# Reading a minibinder interface through its mutants

The target is an HTH hxlR-type domain-containing protein from Burkholderiales.

Target sequence: MRRTSFAKMSCSIARTLELVGDWWTFLIVREAFFGSRKFGEFEKALGIAPNVLTQRLGKLVEGGILVVEATSASGKALSYRLSAKGRDLFPVLVAMLQWGDKHASAPKGPPVRIVARRTGEEIAPMVLRSANGEVLDVSEVMPVAGPGAGQAVRQRMAEIAEMAEVRRAGKG

Starting minibinder: MSTIEKLKEELLKEAEKYNPGAREAVEKYWDAAEDEAKDFSSKESAYNMLVTILAAALKQHGIEKSDELYEAFKKIADKVLKE

The predicted pose of the binder on its target:
Amino acid sequence: MRRTSFAKMSCSIARTLELVGDWWTFLIVREAFFGSRKFGEFEKALGIAPNVLTQRLGKLVEGGILVVEATSASGKALSYRLSAKGRDLFPVLVAMLQWGDKHASAPKGPPVRIVARRTGEEIAPMVLRSANGEVLDVSEVMPVAGPGAGQAVRQRMAEIAEMAEVRRAGKG
Amino acid sequence: MSTIEKLKEELLKEAEKYNPGAREAVEKYWDAAEDEAKDFSSKESAYNMLVTILAAALKQHGIEKSDELYEAFKKIADKVLKE
């Protein structure tokens, strides 16, 4: 992907992609969830070139997703651990994993399953839910302008709402 | 003085020019970063890792002008590599 900054865009997905938009970056975050902490562990798990790993780890630390510390028993090793901000990516990774297991599956089925520690049972599919916990289909949700919306976003959201009304009214 | 020791001294001097906190942060992370760099196959890769991770750590700790320090650190590493 050519270098394009999404930092100024109002879209939260675009700003997220500024932090984790490289495909190595999500795989690195996954390894941190699996317990990798040292440079060599990430390198071995991913088969990633050291210069690329260096750049991606630096970006993740700069973006606050990983924290780098010199905190071994000897005080001589760097540790790259998930921050609280980084841990909040776990539901995103699980959704991506579940989508991939269904639509981009490995020949012999999912290589990794996520289970609840207490029961050993596989976690349920990630789903859209209403504020009251009801499962919603994609047809049952829509975007609206939020408090951070500028004029362009507000106009776009109004157009989307108008199109939804036309379809619902059945004007053909 | 070995090339890695020269790199350390030059990075410390440069960090101190920006502020004393930057120098202290480089000292804090140096031993761990150097130890990790030992596993790299070339001096160029090792020095790139050191410079990049140190600069990121400085930014993590709120050191102002960390982007400028990163650029200065890259130039210093290139100079030391030529020697």

All structures and outcomes here come from calculation, and none has been measured in the laboratory.

## Helix 2 and the target's K76 to L78

Problem: In the binder's helix 2, A33 grazes the target's L78, while E36 rests against the target's F39 and L78 and hydrogen-bonds to the F39 backbone. What does A33V+E36D do?

Solution: The mutant is predicted to bind far better and becomes the running best. V33 packs against L78, while the shorter D36 gives up the hydrogen bond and only brushes F39 and L78. Better nonpolar cover for L78 is a plausible reason, though neither mutation is tested alone.

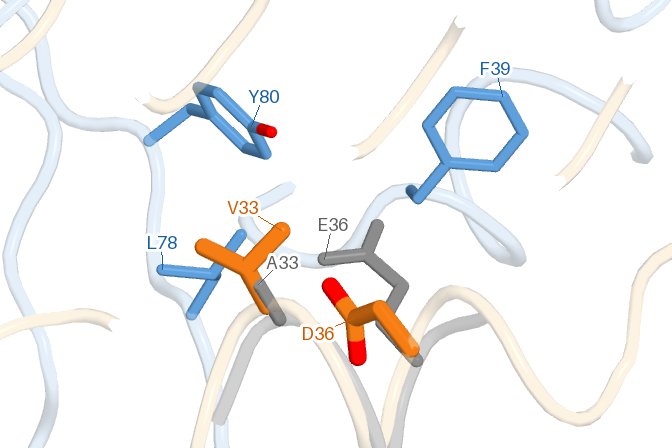
A33V+E36D beside the target's F39, L78 and Y80, with old side chains gray, new ones orange and target residues blue. Dashes in these pictures mark polar contacts in a single prediction; a bond that most other predictions lack is treated as absent in the text.

Problem: The binder's K13, in helix 1, has no lasting target contact, and its D35 only skims the target's K76. How does K13A+D35N compare with the running best?

Solution: Predicted binding is stronger, and both mutations are kept. N35 lies against K76 and hydrogen-bonds to its backbone, while A13 stays out of contact. An amide can donate a hydrogen bond where a carboxylate cannot, which may explain the gain, although K13A could contribute indirectly.

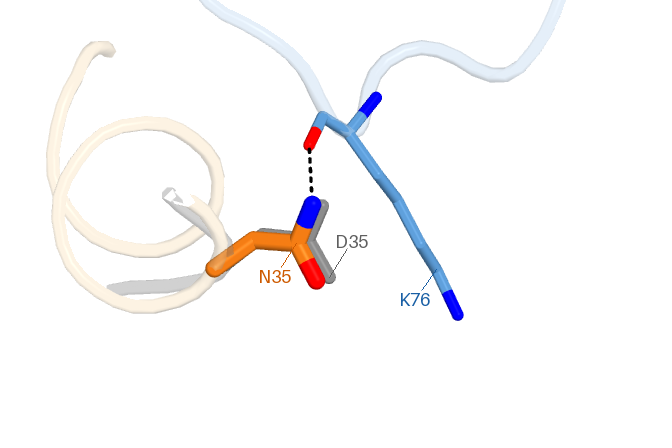
D35N next to the target's K76.

Problem: The binder's V33 sits against the target's L78, and D36 lightly touches the target's F39, A77 and L78. What follows from V33I+D36R?

Solution: The calculation strongly disfavors this mutant. It yields no reliable placement on the target, so there are no new contacts to read. Both side chains grow and one reverses its charge, so crowding or electrostatics could be responsible.

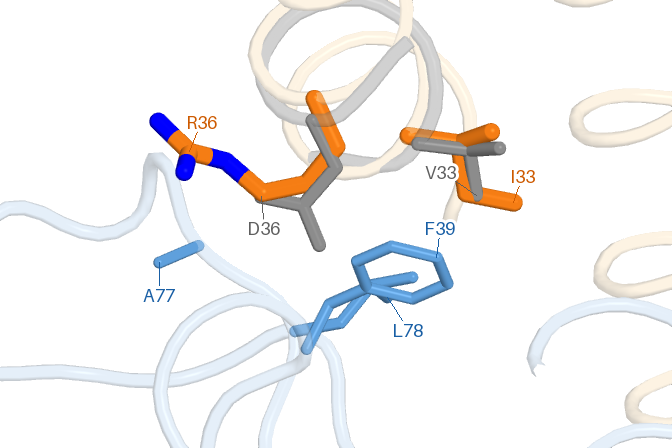
V33I+D36R laid onto the earlier design's pose, with the target's F39, A77 and L78.

Problem: N35 hydrogen-bonds to the backbone of the target's K76, and the binder's own A77, in helix 4, makes no steady target contact. What is expected of N35D+A77V?

Solution: This pair is expected to reduce affinity sharply. D35 still touches K76 but loses the hydrogen bond, and the binder's M49 loses a contact with the target's F39. The result fits a useful role for the amide, but V77, still away from the target, might also disturb the binder's fold.

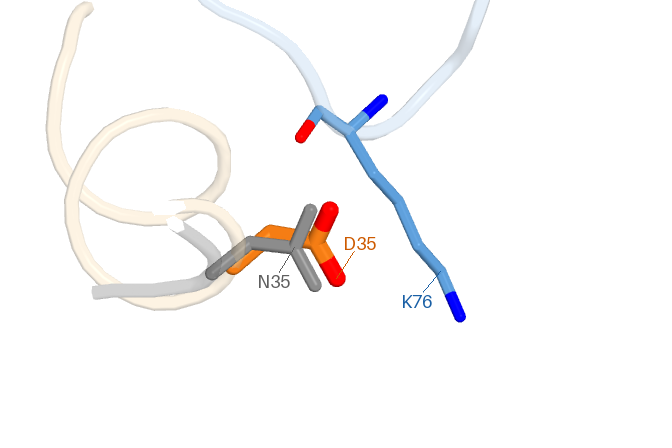
N35D alongside the target's K76.

## The loop and helix 3

Problem: F40, in the binder's loop between helices 2 and 3, packs against the target's F39 and P50. How does F40Y, which adds a hydroxyl, fare?

Solution: It scores far below the running best. Y40 trades F39 and P50 for the target's N51 and T54, hydrogen-bonding to T54. The binder's M49 also leaves F39, while its D31 gains a salt bridge to the target's K76. The new polar interactions apparently cannot make up for the lost nonpolar packing.

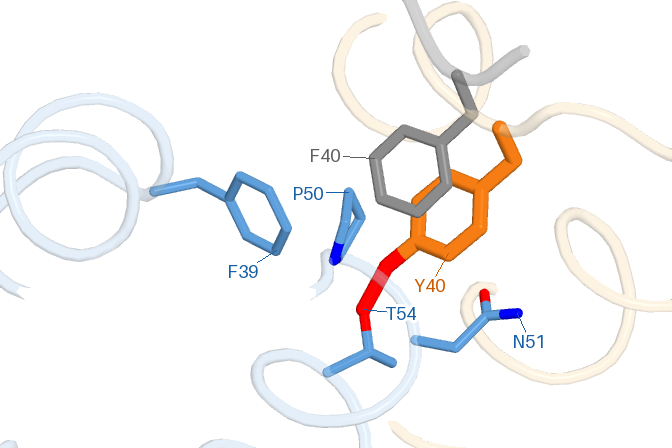
F40Y among the target's F39, P50, N51 and T54.

Problem: A56, in the binder's helix 3, lies against G58 and V61 of a target helix, close to the acidic E62. What happens with A56K?

Solution: Predicted binding is much weaker, and the complex cannot be modelled with confidence. Glycine lets a neighboring helix approach closely, so there is probably too little room for lysine, whatever attraction E62 might offer.

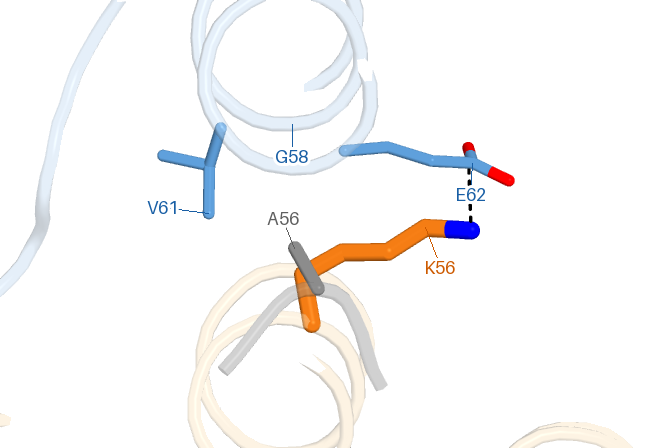
A56K near the target's G58, V61 and E62.

Problem: Leucine is nonpolar, like the A56 that meets the target's G58 and V61. How does A56L compare?

Solution: This mutant is predicted to bind far worse. L56 touches G58 and E62 but not V61. The binder's I53 gains a contact with the target's Y80, yet its Y29 loses both packing and a hydrogen bond to the target's V68, and M49 leaves F39. The extra bulk seems to shift the binder, with costs well beyond the mutated site.

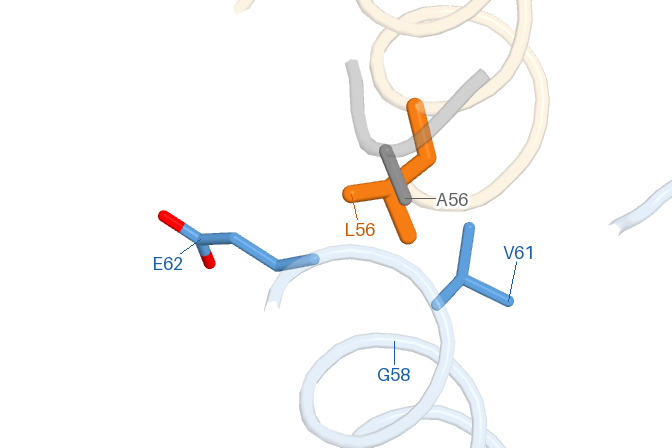
A56L with the target's G58, V61 and E62.

Problem: Serine is close in size to A56, whose methyl group faces the target's G58 and V61. What does A56S do?

Solution: The calculation disfavors it by a wide margin. S56 keeps the V61 contact but loses G58. Burying a hydroxyl without a partner is costly, and serine also supports helices less well than alanine. Together, the substitutions suggest that this position needs to be both small and nonpolar.

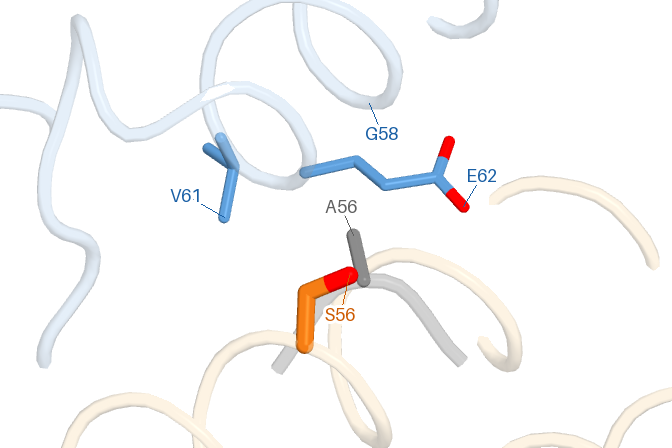
A56S facing the target's G58, V61 and E62.

## Along the target's strands and helix

Problem: Y29, in the binder's helix 2, lies across the target's V68, E69 and A70 and hydrogen-bonds to the V68 backbone. D36 brushes the target's F39, A77 and L78. What comes of Y29G+D36V?

Solution: A large drop in affinity is expected, and no dependable binding arrangement emerges. Glycine removes a broad packing surface and tends to loosen a helix, which makes Y29G a likely cause. A share for D36V cannot be excluded.

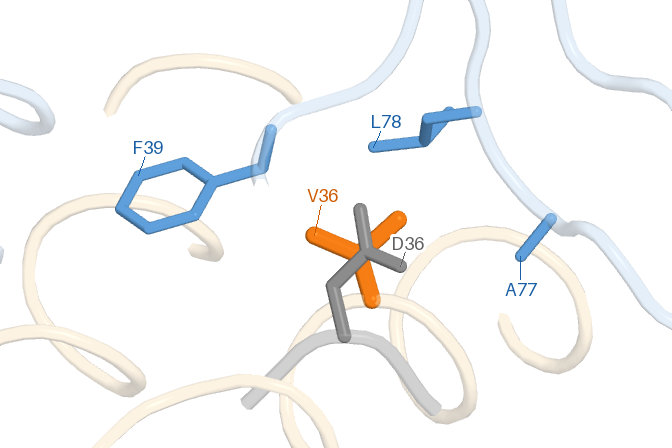
D36V close to the target's F39, A77 and L78.

Problem: The ring of the binder's Y29 covers the target's V68 to A70, and its hydroxyl can bond to the V68 backbone. What is the effect of Y29F?

Solution: Predicted binding is about the same, and the running best keeps Y29. F29 lacks the hydrogen bond but retains the packing and also reaches the target's L78, so the ring appears to matter more than the hydroxyl. The binder's M49 leaves the target's F39 here too, so that loss alone probably does not explain the earlier declines.

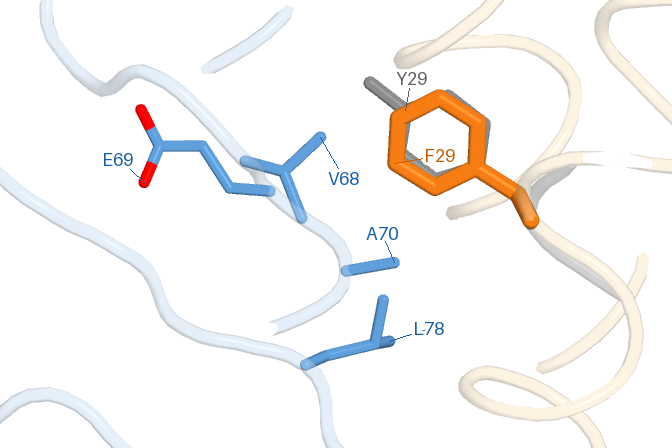
Y29F over the target's V68, E69, A70 and L78.

Problem: The binder's T52, in helix 3, touches the target's T54, while its V80, in helix 4, has no regular target contact. Where does T52I+V80I stand?

Solution: It scores about level with the running best and is not adopted. I52 still meets T54, as the binder's I53 now does, and I80 remains out of contact. Threonine and isoleucine branch alike, so they may offer T54 a similar surface.

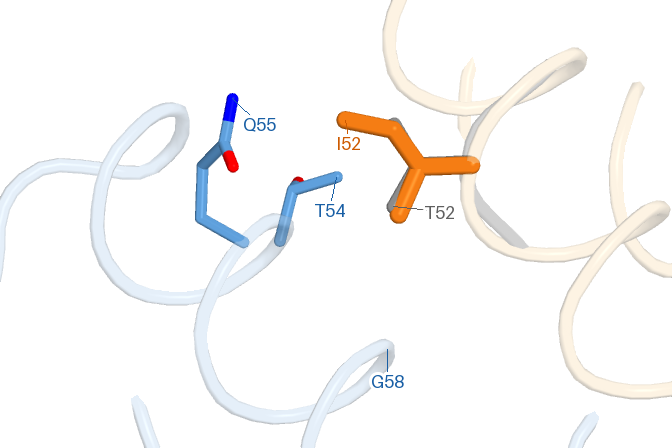
T52I by the target's T54, Q55 and G58.

Problem: The binder's D36 grazes the target's F39, A77 and L78, and its D67, in helix 4, sits near the like-charged E62 of the target. How does D36E+D67K perform?

Solution: Affinity is expected to stay much the same, so neither mutation is kept. E36 packs against F39 and L78, and K67 ends the like-charge pairing without forming a steady contact. The binder's I53 picks up the target's Y80, while M49 loses F39. Unless the effects cancel, either acid serves at position 36, hinting that A33V supplied much of the first gain.

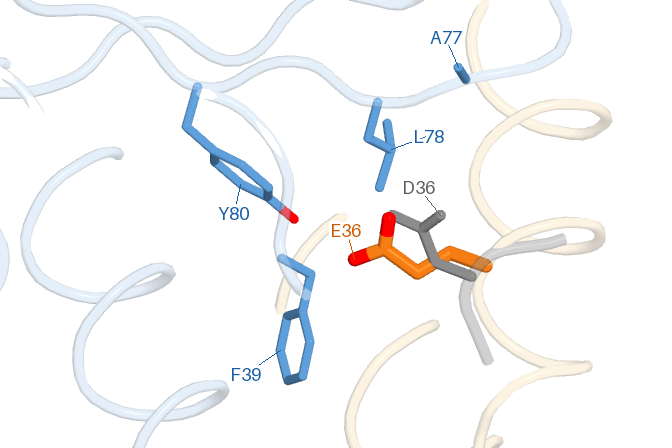
D36E amid the target's F39, A77, L78 and Y80.

Problem: The binder's A32 nestles against the target's A70, A77 and L78, and its A57 just reaches the target's V61 and V68. What is the result of A32L+A57Q?

Solution: The mutant is predicted to bind much worse, with no trustworthy model of the complex. The closely surrounded position 32 may have no space for leucine, but glutamine also adds bulk and polarity beside two valines, so the cause remains open.

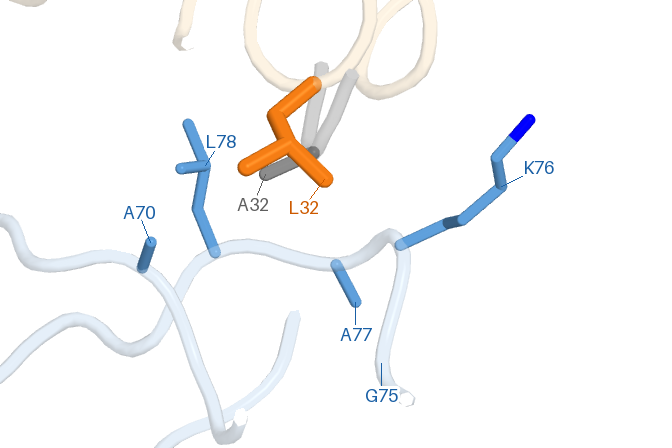
A32L against the target's A70, G75, K76, A77 and L78.

## Around the target's F39, T54 and L78

Problem: M49, in the binder's helix 3, contacts the target's F39 and T54. What does M49F do?

Solution: The calculation favors it, and it joins the running best. F49 keeps both contacts and adds the target's L78. The binder's D36 now hydrogen-bonds to the L78 backbone, while Y29 slips off the target's A70. A rigid aromatic ring probably fills the space between F39 and L78 better than flexible methionine.

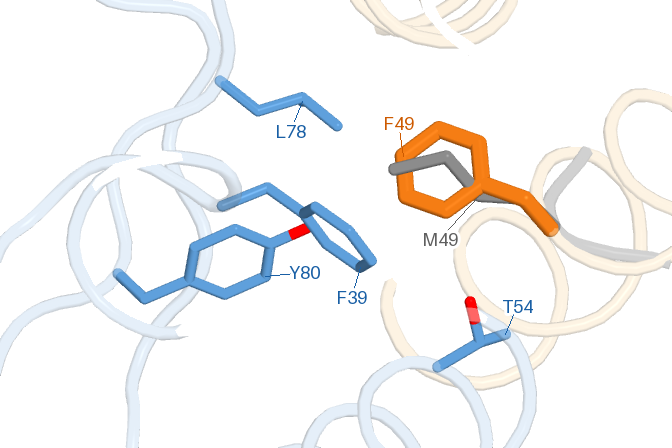
M49F surrounded by the target's F39, T54, L78 and Y80.

Problem: In the running best, D36 packs against the target's L78 and bonds to its backbone. How does D36Y compare?

Solution: Predicted binding is far weaker. Y36 touches the target's F39, A77 and L78 but loses the hydrogen bond. The binder's Y29 regains the target's A70, and its S45 bonds to the target's N51, evidently without compensating. A bulky ring may suit this spot less well than an acid that can accept a backbone hydrogen bond.

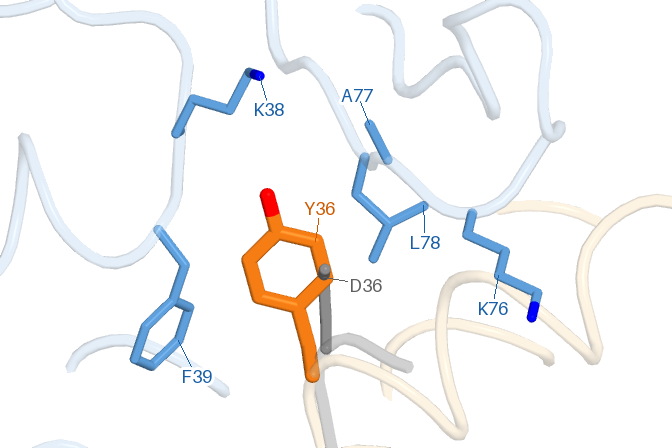
D36Y near the target's K38, F39, K76, A77 and L78.

Problem: The binder's V26, in helix 2, makes no lasting target contact, and T52 rests on the target's T54. What about V26L+T52I?

Solution: The calculation shows no clear preference, and the running best stands. L26 stays off the target and I52 keeps the T54 contact, while the binder's Y29 and D31 gain contacts with the target's A70 and K76, respectively. Position 52 again appears tolerant.

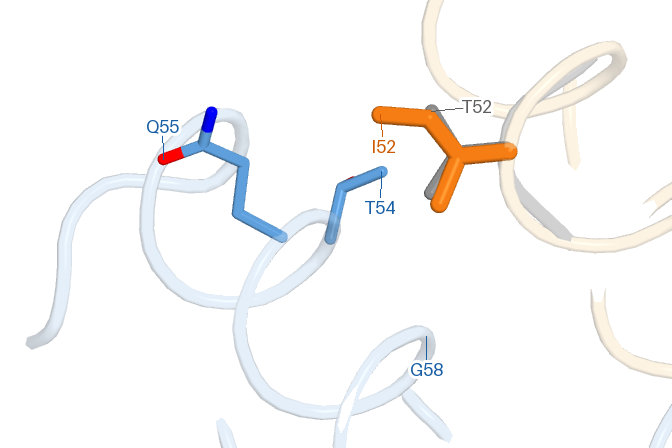
T52I beside the target's T54, Q55 and G58.

## What the target wants from a binder

The best design overall carries K13A+A33V+D35N+E36D+M49F. It is predicted to bind far better than the start, with a confidently modelled interface.

Final sequence: MSTIEKLKEELLAEAEKYNPGAREAVEKYWDAVENDAKDFSSKESAYNFLVTILAAALKQHGIEKSDELYEAFKKIADKVLKE

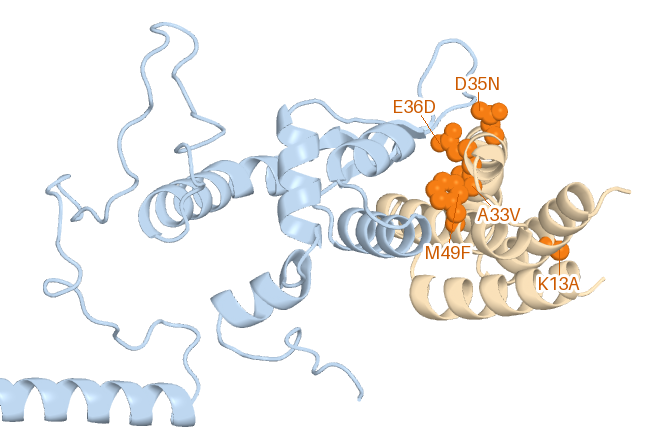
The whole final complex, with the target pale blue, the binder pale orange and side chains that differ from the start as orange spheres.

The predictions favor nonpolar cover for the target's F39, P50 and L78, supplied by the binder's F40 and F49, with V33 probably helping. They also favor an aromatic ring at binder position 29, tyrosine or phenylalanine, along the target's V68 strand. Alanine is preferred at binder position 56, opposite the target's G58 and V61, and is the prudent choice at 32 and 57.

The favored polar contacts reach the target's backbone: N35 bonds to K76, and D36 to L78. The binder's Q60 likewise bonds to the target's V68, and its K59 rests on the target's E62, though neither is varied here. Binder position 52 appears to accept threonine or isoleucine.

The calculations argue against larger or polar side chains at binder position 56, and against tyrosine at 36 or 40. Stripping the ring from 29, enlarging 32 or 57, and placing arginine or valine at 36 also look risky, although that evidence comes only from paired mutations.